The target was the energy transducer TonB from Hymenobacter.

Target sequence: MPVYKDGGGEGLMRFIAANTRYPAGHHESGKVFISFVITETGKVTAVYLQRGLGKPFDEEAVRVVKLLGDFTPYVERGIPSKISYTVPVFFPPKRK

Starting nanobody, numbered sequentially along the chain: EVQLVESGGGLVQAGGSLRLSCVASGITLSKHIMAWYRQPPGNERDWVATIFGDDTLYADSVKGRFTVSRDNAKNTLYLQMNSLEPEDTATYYCWDQDRFIWGQGTLVTVSS

A model of the two together, with the target as the first chain:
Amino acid sequence: MPVYKDGGGEGLMRFIAANTRYPAGHHESGKVFISFVITETGKVTAVYLQRGLGKPFDEEAVRVVKLLGDFTPYVERGIPSKISYTVPVFFPPKRK
Amino acid sequence: EVQLVESGGGLVQAGGSLRLSCVASGITLSKHIMAWYRQPPGNERDWVATIFGDDTLYADSVKGRFTVSRDNAKNTLYLQMNSLEPEDTATYYCWDQDRFIWGQGTLVTVSS
Repeated sequence: MPVYKDGGGEGLMRFIAANTRYPAGHHESGKVFISFVITETGKVTAVYLQRGLGKPFDEEAVRVVKLLGDFTPYVERGIPSKISYTVPVFFPPKRK
Repeated sequence: EVQLVESGGGLVQAGGSLRLSCVASGITLSKHIMAWYRQPPGNERDWVATIFGDDTLYADSVKGRFTVSRDNAKNTLYLQMNSLEPEDTATYYCWDQDRFIWGQGTLVTVSS
């Protein structure tokens, strides 16, 4: 089961919120959904926009997800396998 | 203890429909990012759909054919699958992204 190494699911969402910057000159609120692949070795790859709010929010969301550190690999029946994830990136960021 | 239990899988002919259910315990489904994944025989587990609050998202291969929904009173996630094709044959899994927990899976077989 893949787990984000810096605090699992809660750590993942905390990292995203801490590193998301609200674009200057805007006031919109919402979510951008970003998909990515966790490789057999736990690396984050293939980051892409699944559903956006428009520029510049979409670009910021992609940037932040590309900053994610490693996950533990997804292991299926003893074999490391790749898996895709989709996460929301909040605007403004929800910091808890 | 968090548990996700899928049901509703079975054998169906191409063009047919099925509704999968995922009953959750130990969590409030409406407060989590929930998803359906599927694993075709001998293949990796692929993302199918995500629901979070009122937002729903779908993989391109299932858009317009599959609908994810939730019944908050029953703490149950649904996947309505229409216009099924043999390529939809897979074990379907419910996923709680917040808890990183899978259900046991339910097998869907689509025959031509």

All structures and binding effects described here, however plausible, were predicted rather than measured.

## Variant 1: F100D

The binder bearing F100D was predicted to hold the target about as well as the parent sequence, at this point the starting design. In CDR3, F100 had rested against target P2, V3, G9, F71 and Y85. The short, charged aspartate only grazed P2, V3 and Y85, suggesting that the ring had added little despite all it touched. The swap was not kept.

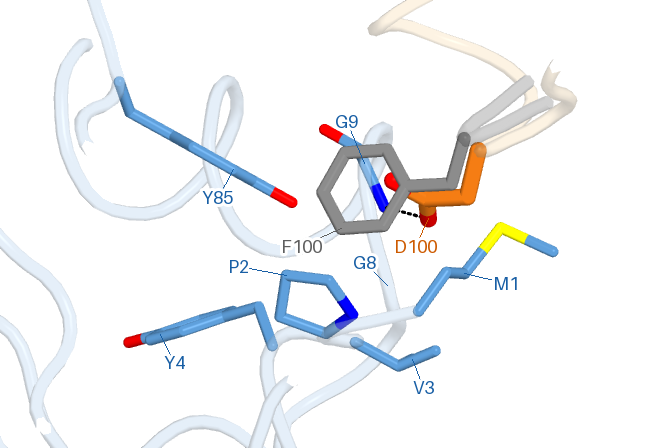
F100D near target P2, V3 and Y85, with the old side chain gray, the new one orange and the target's residues blue. Throughout, dashed lines are the polar contacts of just the one model drawn; the text goes by what most predictions agree on, which may be fewer bonds.

## Variant 2: D55H/T56E

D55H/T56E was expected to weaken the complex severely. In CDR2, D55 had formed salt bridges with target K31 and R51, while the backbone of T56 hydrogen-bonded to R51. The variant had no reliable modelled pose and was dropped. Losing the salt bridges was a plausible cause, though the two swaps could not be separated.

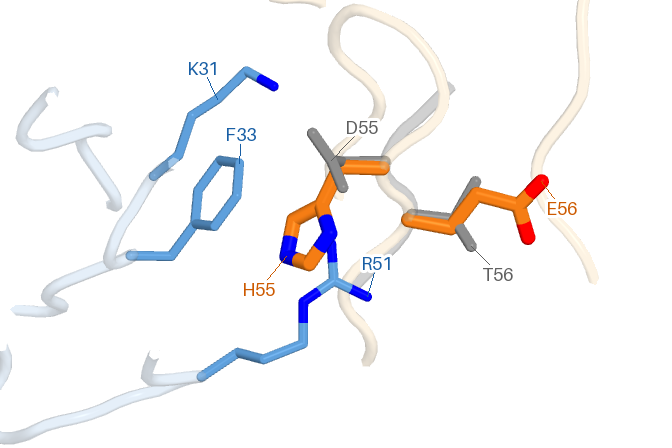
D55H/T56E laid onto the earlier design's pose, beside target K31, F33 and R51.

## Variant 3: F100M

Under F100M, predicted binding was essentially unaffected. The flexible methionine kept the ring's contacts with target V3, G9 and Y85, added G8, and let go of P2 and F71. Binder position 100 again seemed to have no particular need for an aromatic, and the parent sequence stayed as it was.

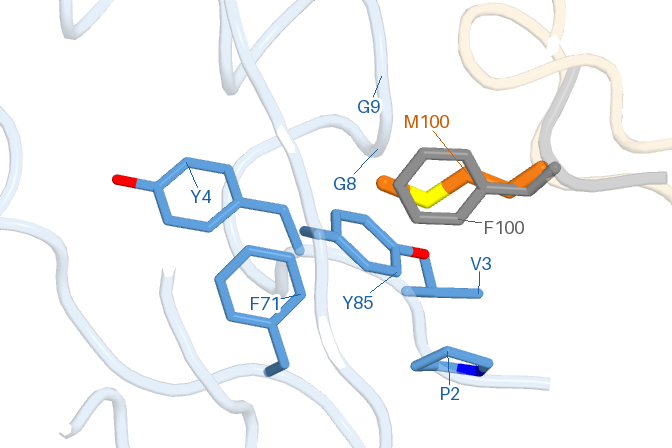
F100M beside target V3, G8, G9 and Y85.

## Variant 4: D55M

D55M produced much weaker predicted binding and was discarded. Methionine could offer hydrophobic contact to target F33, which D55 had also touched, but no negative charge for K31 and R51. No convincing bound pose emerged. With T56 left alone, this pointed to the binder's aspartate as an anchor of the interface.

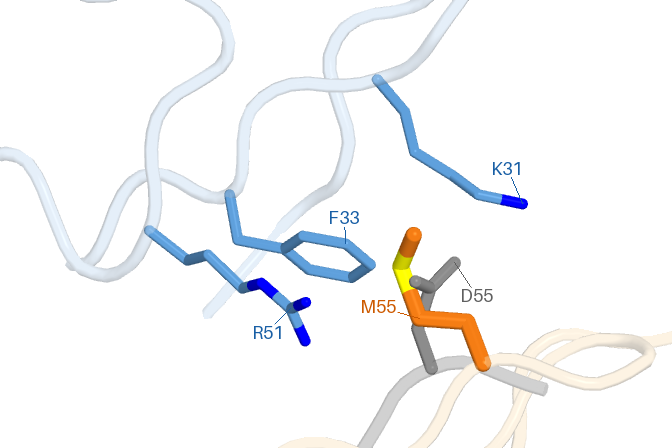
D55M beside target K31, F33 and R51.

## Variant 5: Q97D/F100Y

Q97D/F100Y sharply weakened predicted binding. In CDR3, Q97 had hydrogen-bonded to the backbone of target T86. Aspartate is shorter and has no amide to donate such a bond, while tyrosine adds a hydroxyl to the ring that had lain against target V3 and Y85. Either might have hurt, and without a dependable pose the cause stayed open. Neither was kept.

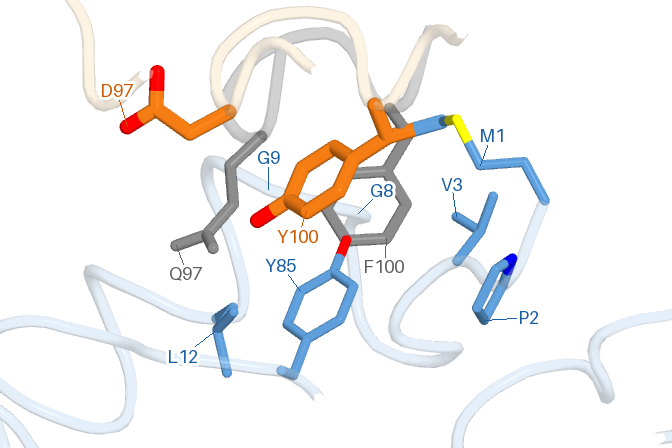
Q97D/F100Y with target P2, V3, L12 and Y85.

## Variant 6: W95L

The binder bearing W95L was predicted to grip the target better than the parent sequence. Both tryptophan and leucine at this CDR3 position leaned on target Y85, and the binder's framework residue R45 now also lay against target Y74 and I83. The smaller leucine may have let the surfaces settle together, although the R45 contact with Y74 had also appeared in variants that brought no gain. This became the parent sequence.

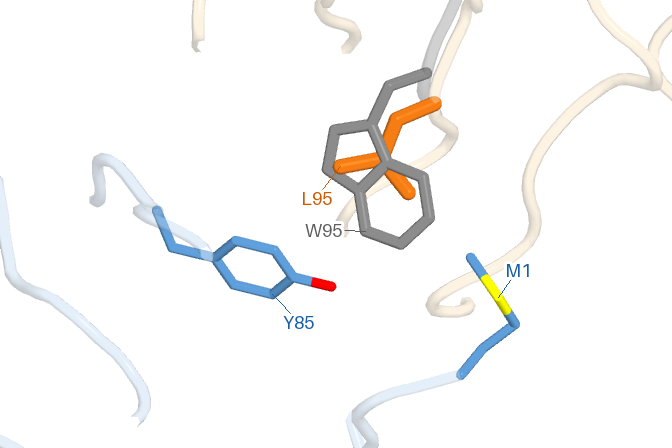
W95L beside target M1 and Y85.

## Variant 7: F52W/L95W

F52W/L95W was expected to destabilize the complex badly. In CDR2, F52 had nestled against target K31, P88 and F90, but the variant could not be placed on the target with confidence. Because L95W simply restored the original tryptophan, this was the starting design plus F52W. That design had had a defined pose, so the larger ring at 52 probably did not fit. The parent sequence stood.

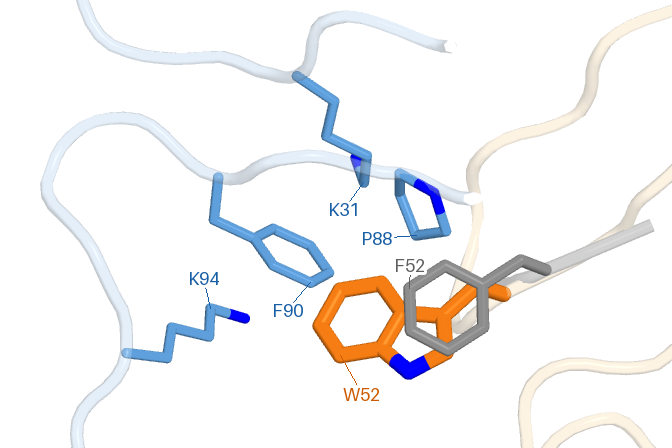
F52W beside target K31, P88 and F90.

## Variant 8: L57F

Under L57F, predicted binding was far worse, and the leucine stayed. Phenylalanine at this CDR2 position still touched target F33 and R51, but contacts shifted elsewhere. Binder F52 lost target P88, binder D55 lost F33, and binder Y37 moved from I83 to Y85. New contacts from binder Q97 to target V87, and between the backbones of binder D98 and target E10, did not compensate. The bulkier ring may have nudged the binder out of its seat.

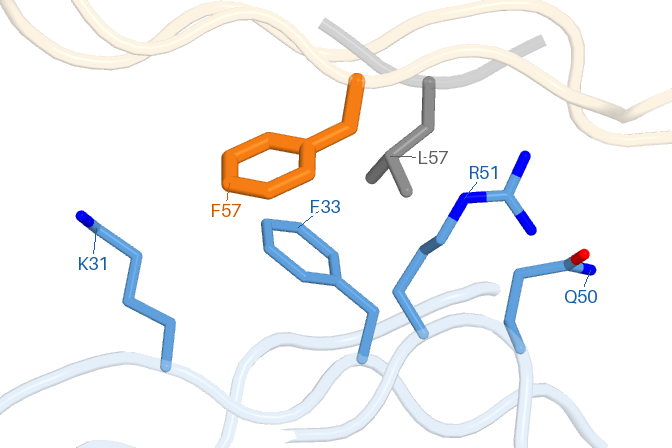
L57F beside target F33, Q50 and R51.

## Variant 9: Q97H/R99N

Q97H/R99N gave weaker predicted binding and was set aside. Histidine preserved the glutamine's hydrogen bond to the backbone of target T86 and added packing against Y85. Neither arginine nor asparagine at CDR3 position 99 engaged the target consistently. The contacts did not explain the loss, and neither swap could be singled out.

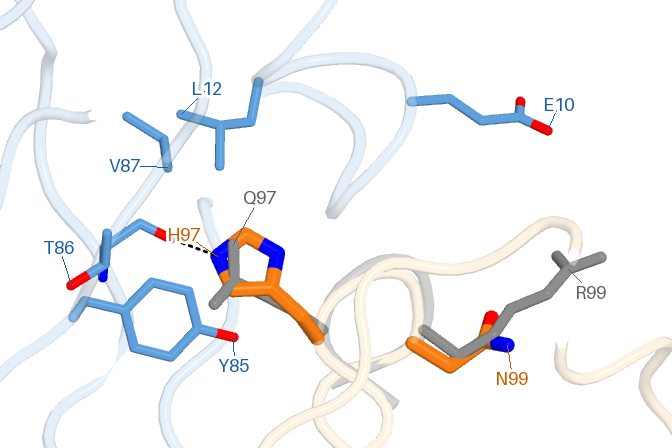
Q97H/R99N with target E10, Y85, T86 and V87.

## Variant 10: F52R/L95V

F52R/L95V greatly weakened predicted binding, and neither swap was retained. Arginine replaced a ring suited to target P88 and F90 with a positive charge that could repel K31. Valine shortened the side chain that had reached target Y85. Both were plausible liabilities, but no trustworthy pose was available to tell them apart.

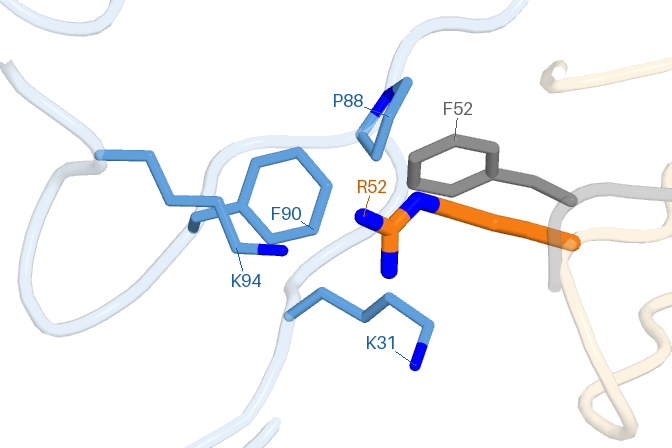
F52R beside target K31, P88 and F90.

## Variant 11: R99H

The binder bearing R99H was predicted to bind about as well as the parent sequence. Like the arginine before it, histidine made no lasting contact with the target, so the positive charge at binder position 99 appeared dispensable. The swap was not carried forward.

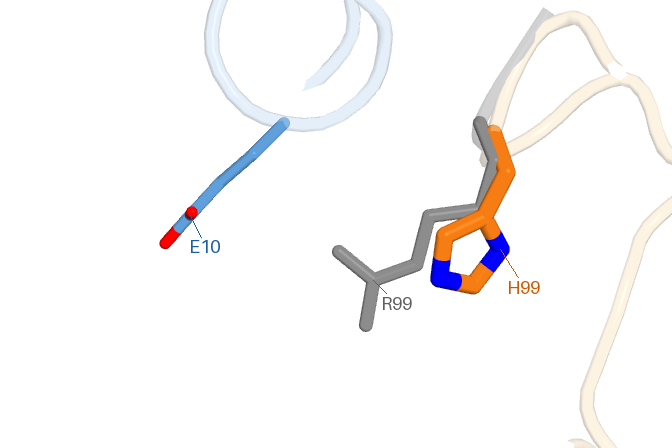
R99H shown with target E10.

## Variant 12: F100R

F100R was expected to strengthen the complex greatly. The ring had touched target P2, V3, G8, F71 and Y85, whereas arginine lay against M1 and V3. Elsewhere, binder L95 picked up target M1, binder F52 picked up F33 and binder W102 picked up Y74, while binder R45 lost I83.

The arginine formed no salt bridge. Its long stem may have helped seat the target's N-terminus against the binder, with the charged tip left in water. That explanation was tentative, since the similarly flexible methionine had not helped in the earlier W95 background. This became the parent sequence.

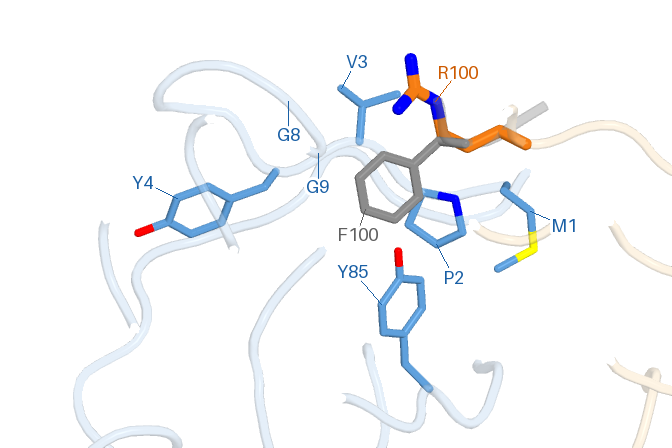
F100R beside target M1, P2, V3 and Y85.

## Variant 13: G53D

Under G53D, predicted binding was about the same. The CDR2 glycine had made no persistent contact, and aspartate added a salt bridge to target K31. That lysine already had binder D55 as a partner, so another acid may have only repaid the cost of shedding its water. The glycine stayed.

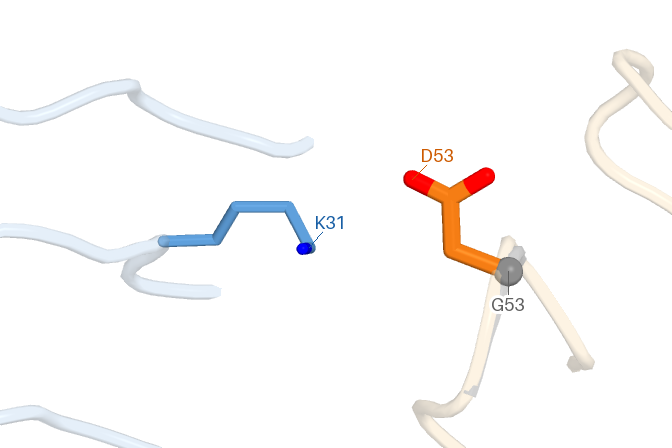
G53D beside target K31.

## Variant 14: I33M/R99N

I33M/R99N produced tighter predicted binding. In CDR1, I33 had touched target P88, and the longer, unbranched methionine reached T86 as well. Binder position 99 remained out of steady contact. The extra packing was a plausible source of the gain, but I33M was never tried alone, so the credit belonged to the pair. Both swaps entered the parent sequence.

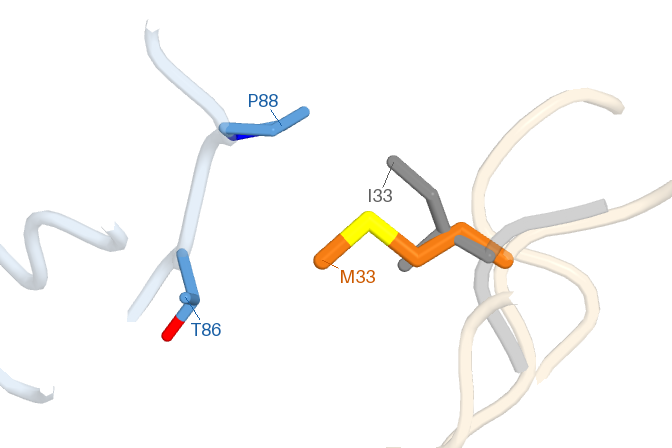
I33M beside target T86 and P88.

## Variant 15: R100F

R100F weakened predicted binding. Arginine had lain against target M1 and V3, while the restored phenylalanine touched M1, P2 and Y85, and binder L95 lost its contact with M1. This supported the idea that arginine helped arrange the target's N-terminus against CDR3, and R100 was retained.

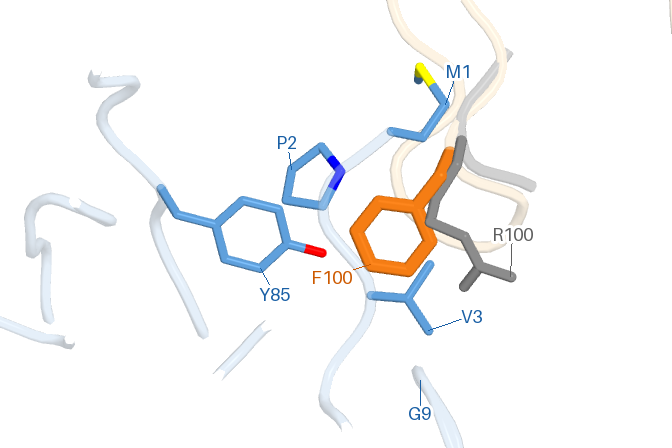
R100F beside target M1, P2, V3 and Y85.

## Variant 16: L57N

The binder bearing L57N was predicted to hold the target far less well than the parent sequence, and was dropped. Leucine had fitted against target F33, Q50 and R51, whereas the asparagine variant found no credible pose. Asparagine is close to leucine in size but polar. Taken with L57F, this suggested that the site needed both a hydrophobic side chain and the right shape.

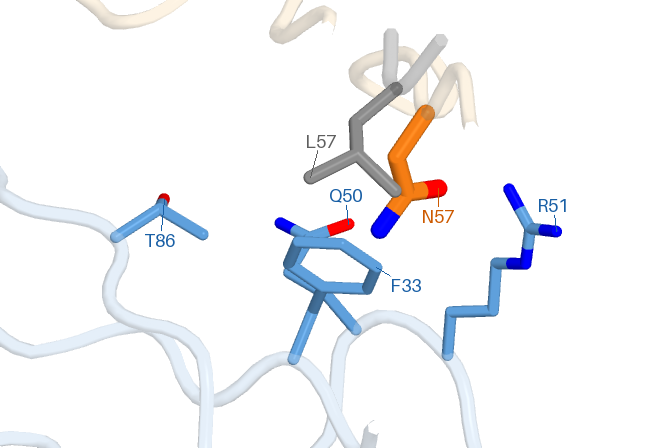
L57N beside target F33, Q50 and R51.

## What this target wants from a binder

The best design came from variant 14 and carried I33M/W95L/R99N/F100R. It had a confidently modelled interface and was predicted to bind far better than the starting nanobody.

Final sequence: EVQLVESGGGLVQAGGSLRLSCVASGITLSKHMMAWYRQPPGNERDWVATIFGDDTLYADSVKGRFTVSRDNAKNTLYLQMNSLEPEDTATYYCLDQDNRIWGQGTLVTVSS

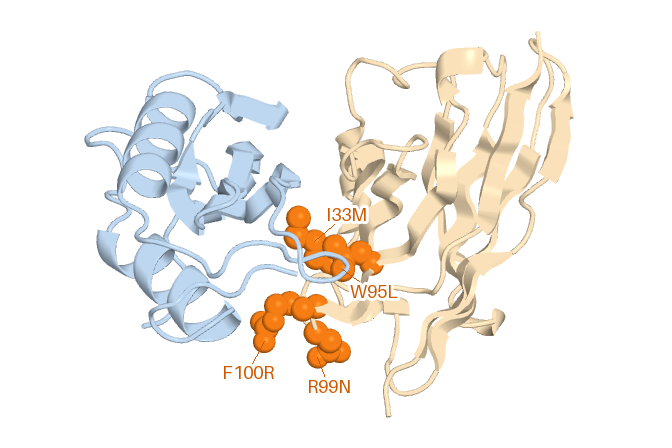
The final complex, with the target pale blue, the binder pale orange and the side chains that differ from the start as orange spheres.

The predictions favored keeping the binder's CDR2 as it began: an aspartate at 55 for target K31 and R51, a phenylalanine at 52 against F33, P88 and F90, and a leucine at 57 against F33, Q50 and R51. They argued against losing the acid at 55, enlarging the ring at 52, or making 57 aromatic or polar.

In CDR3, they favored leucine over tryptophan at 95 and arginine at 100, both touching target M1 in the final model. Glutamine at 97, bonded to the backbone of target T86, was the safer choice, since both paired swaps that replaced it fared worse. Methionine at CDR1 position 33, spanning target T86 and P88, was favored in combination with N99.

The binder's framework also carried part of the modelled interface, though it was never varied. Y37 and W102 lay against target I83, Y37 bonded to the backbone of S84, Q39 and R45 engaged E76, E44 paired with K82, and W47 touched Q50. Simply adding contacts was no reliable route to better predicted binding, as the extra salt bridge from binder D53 showed.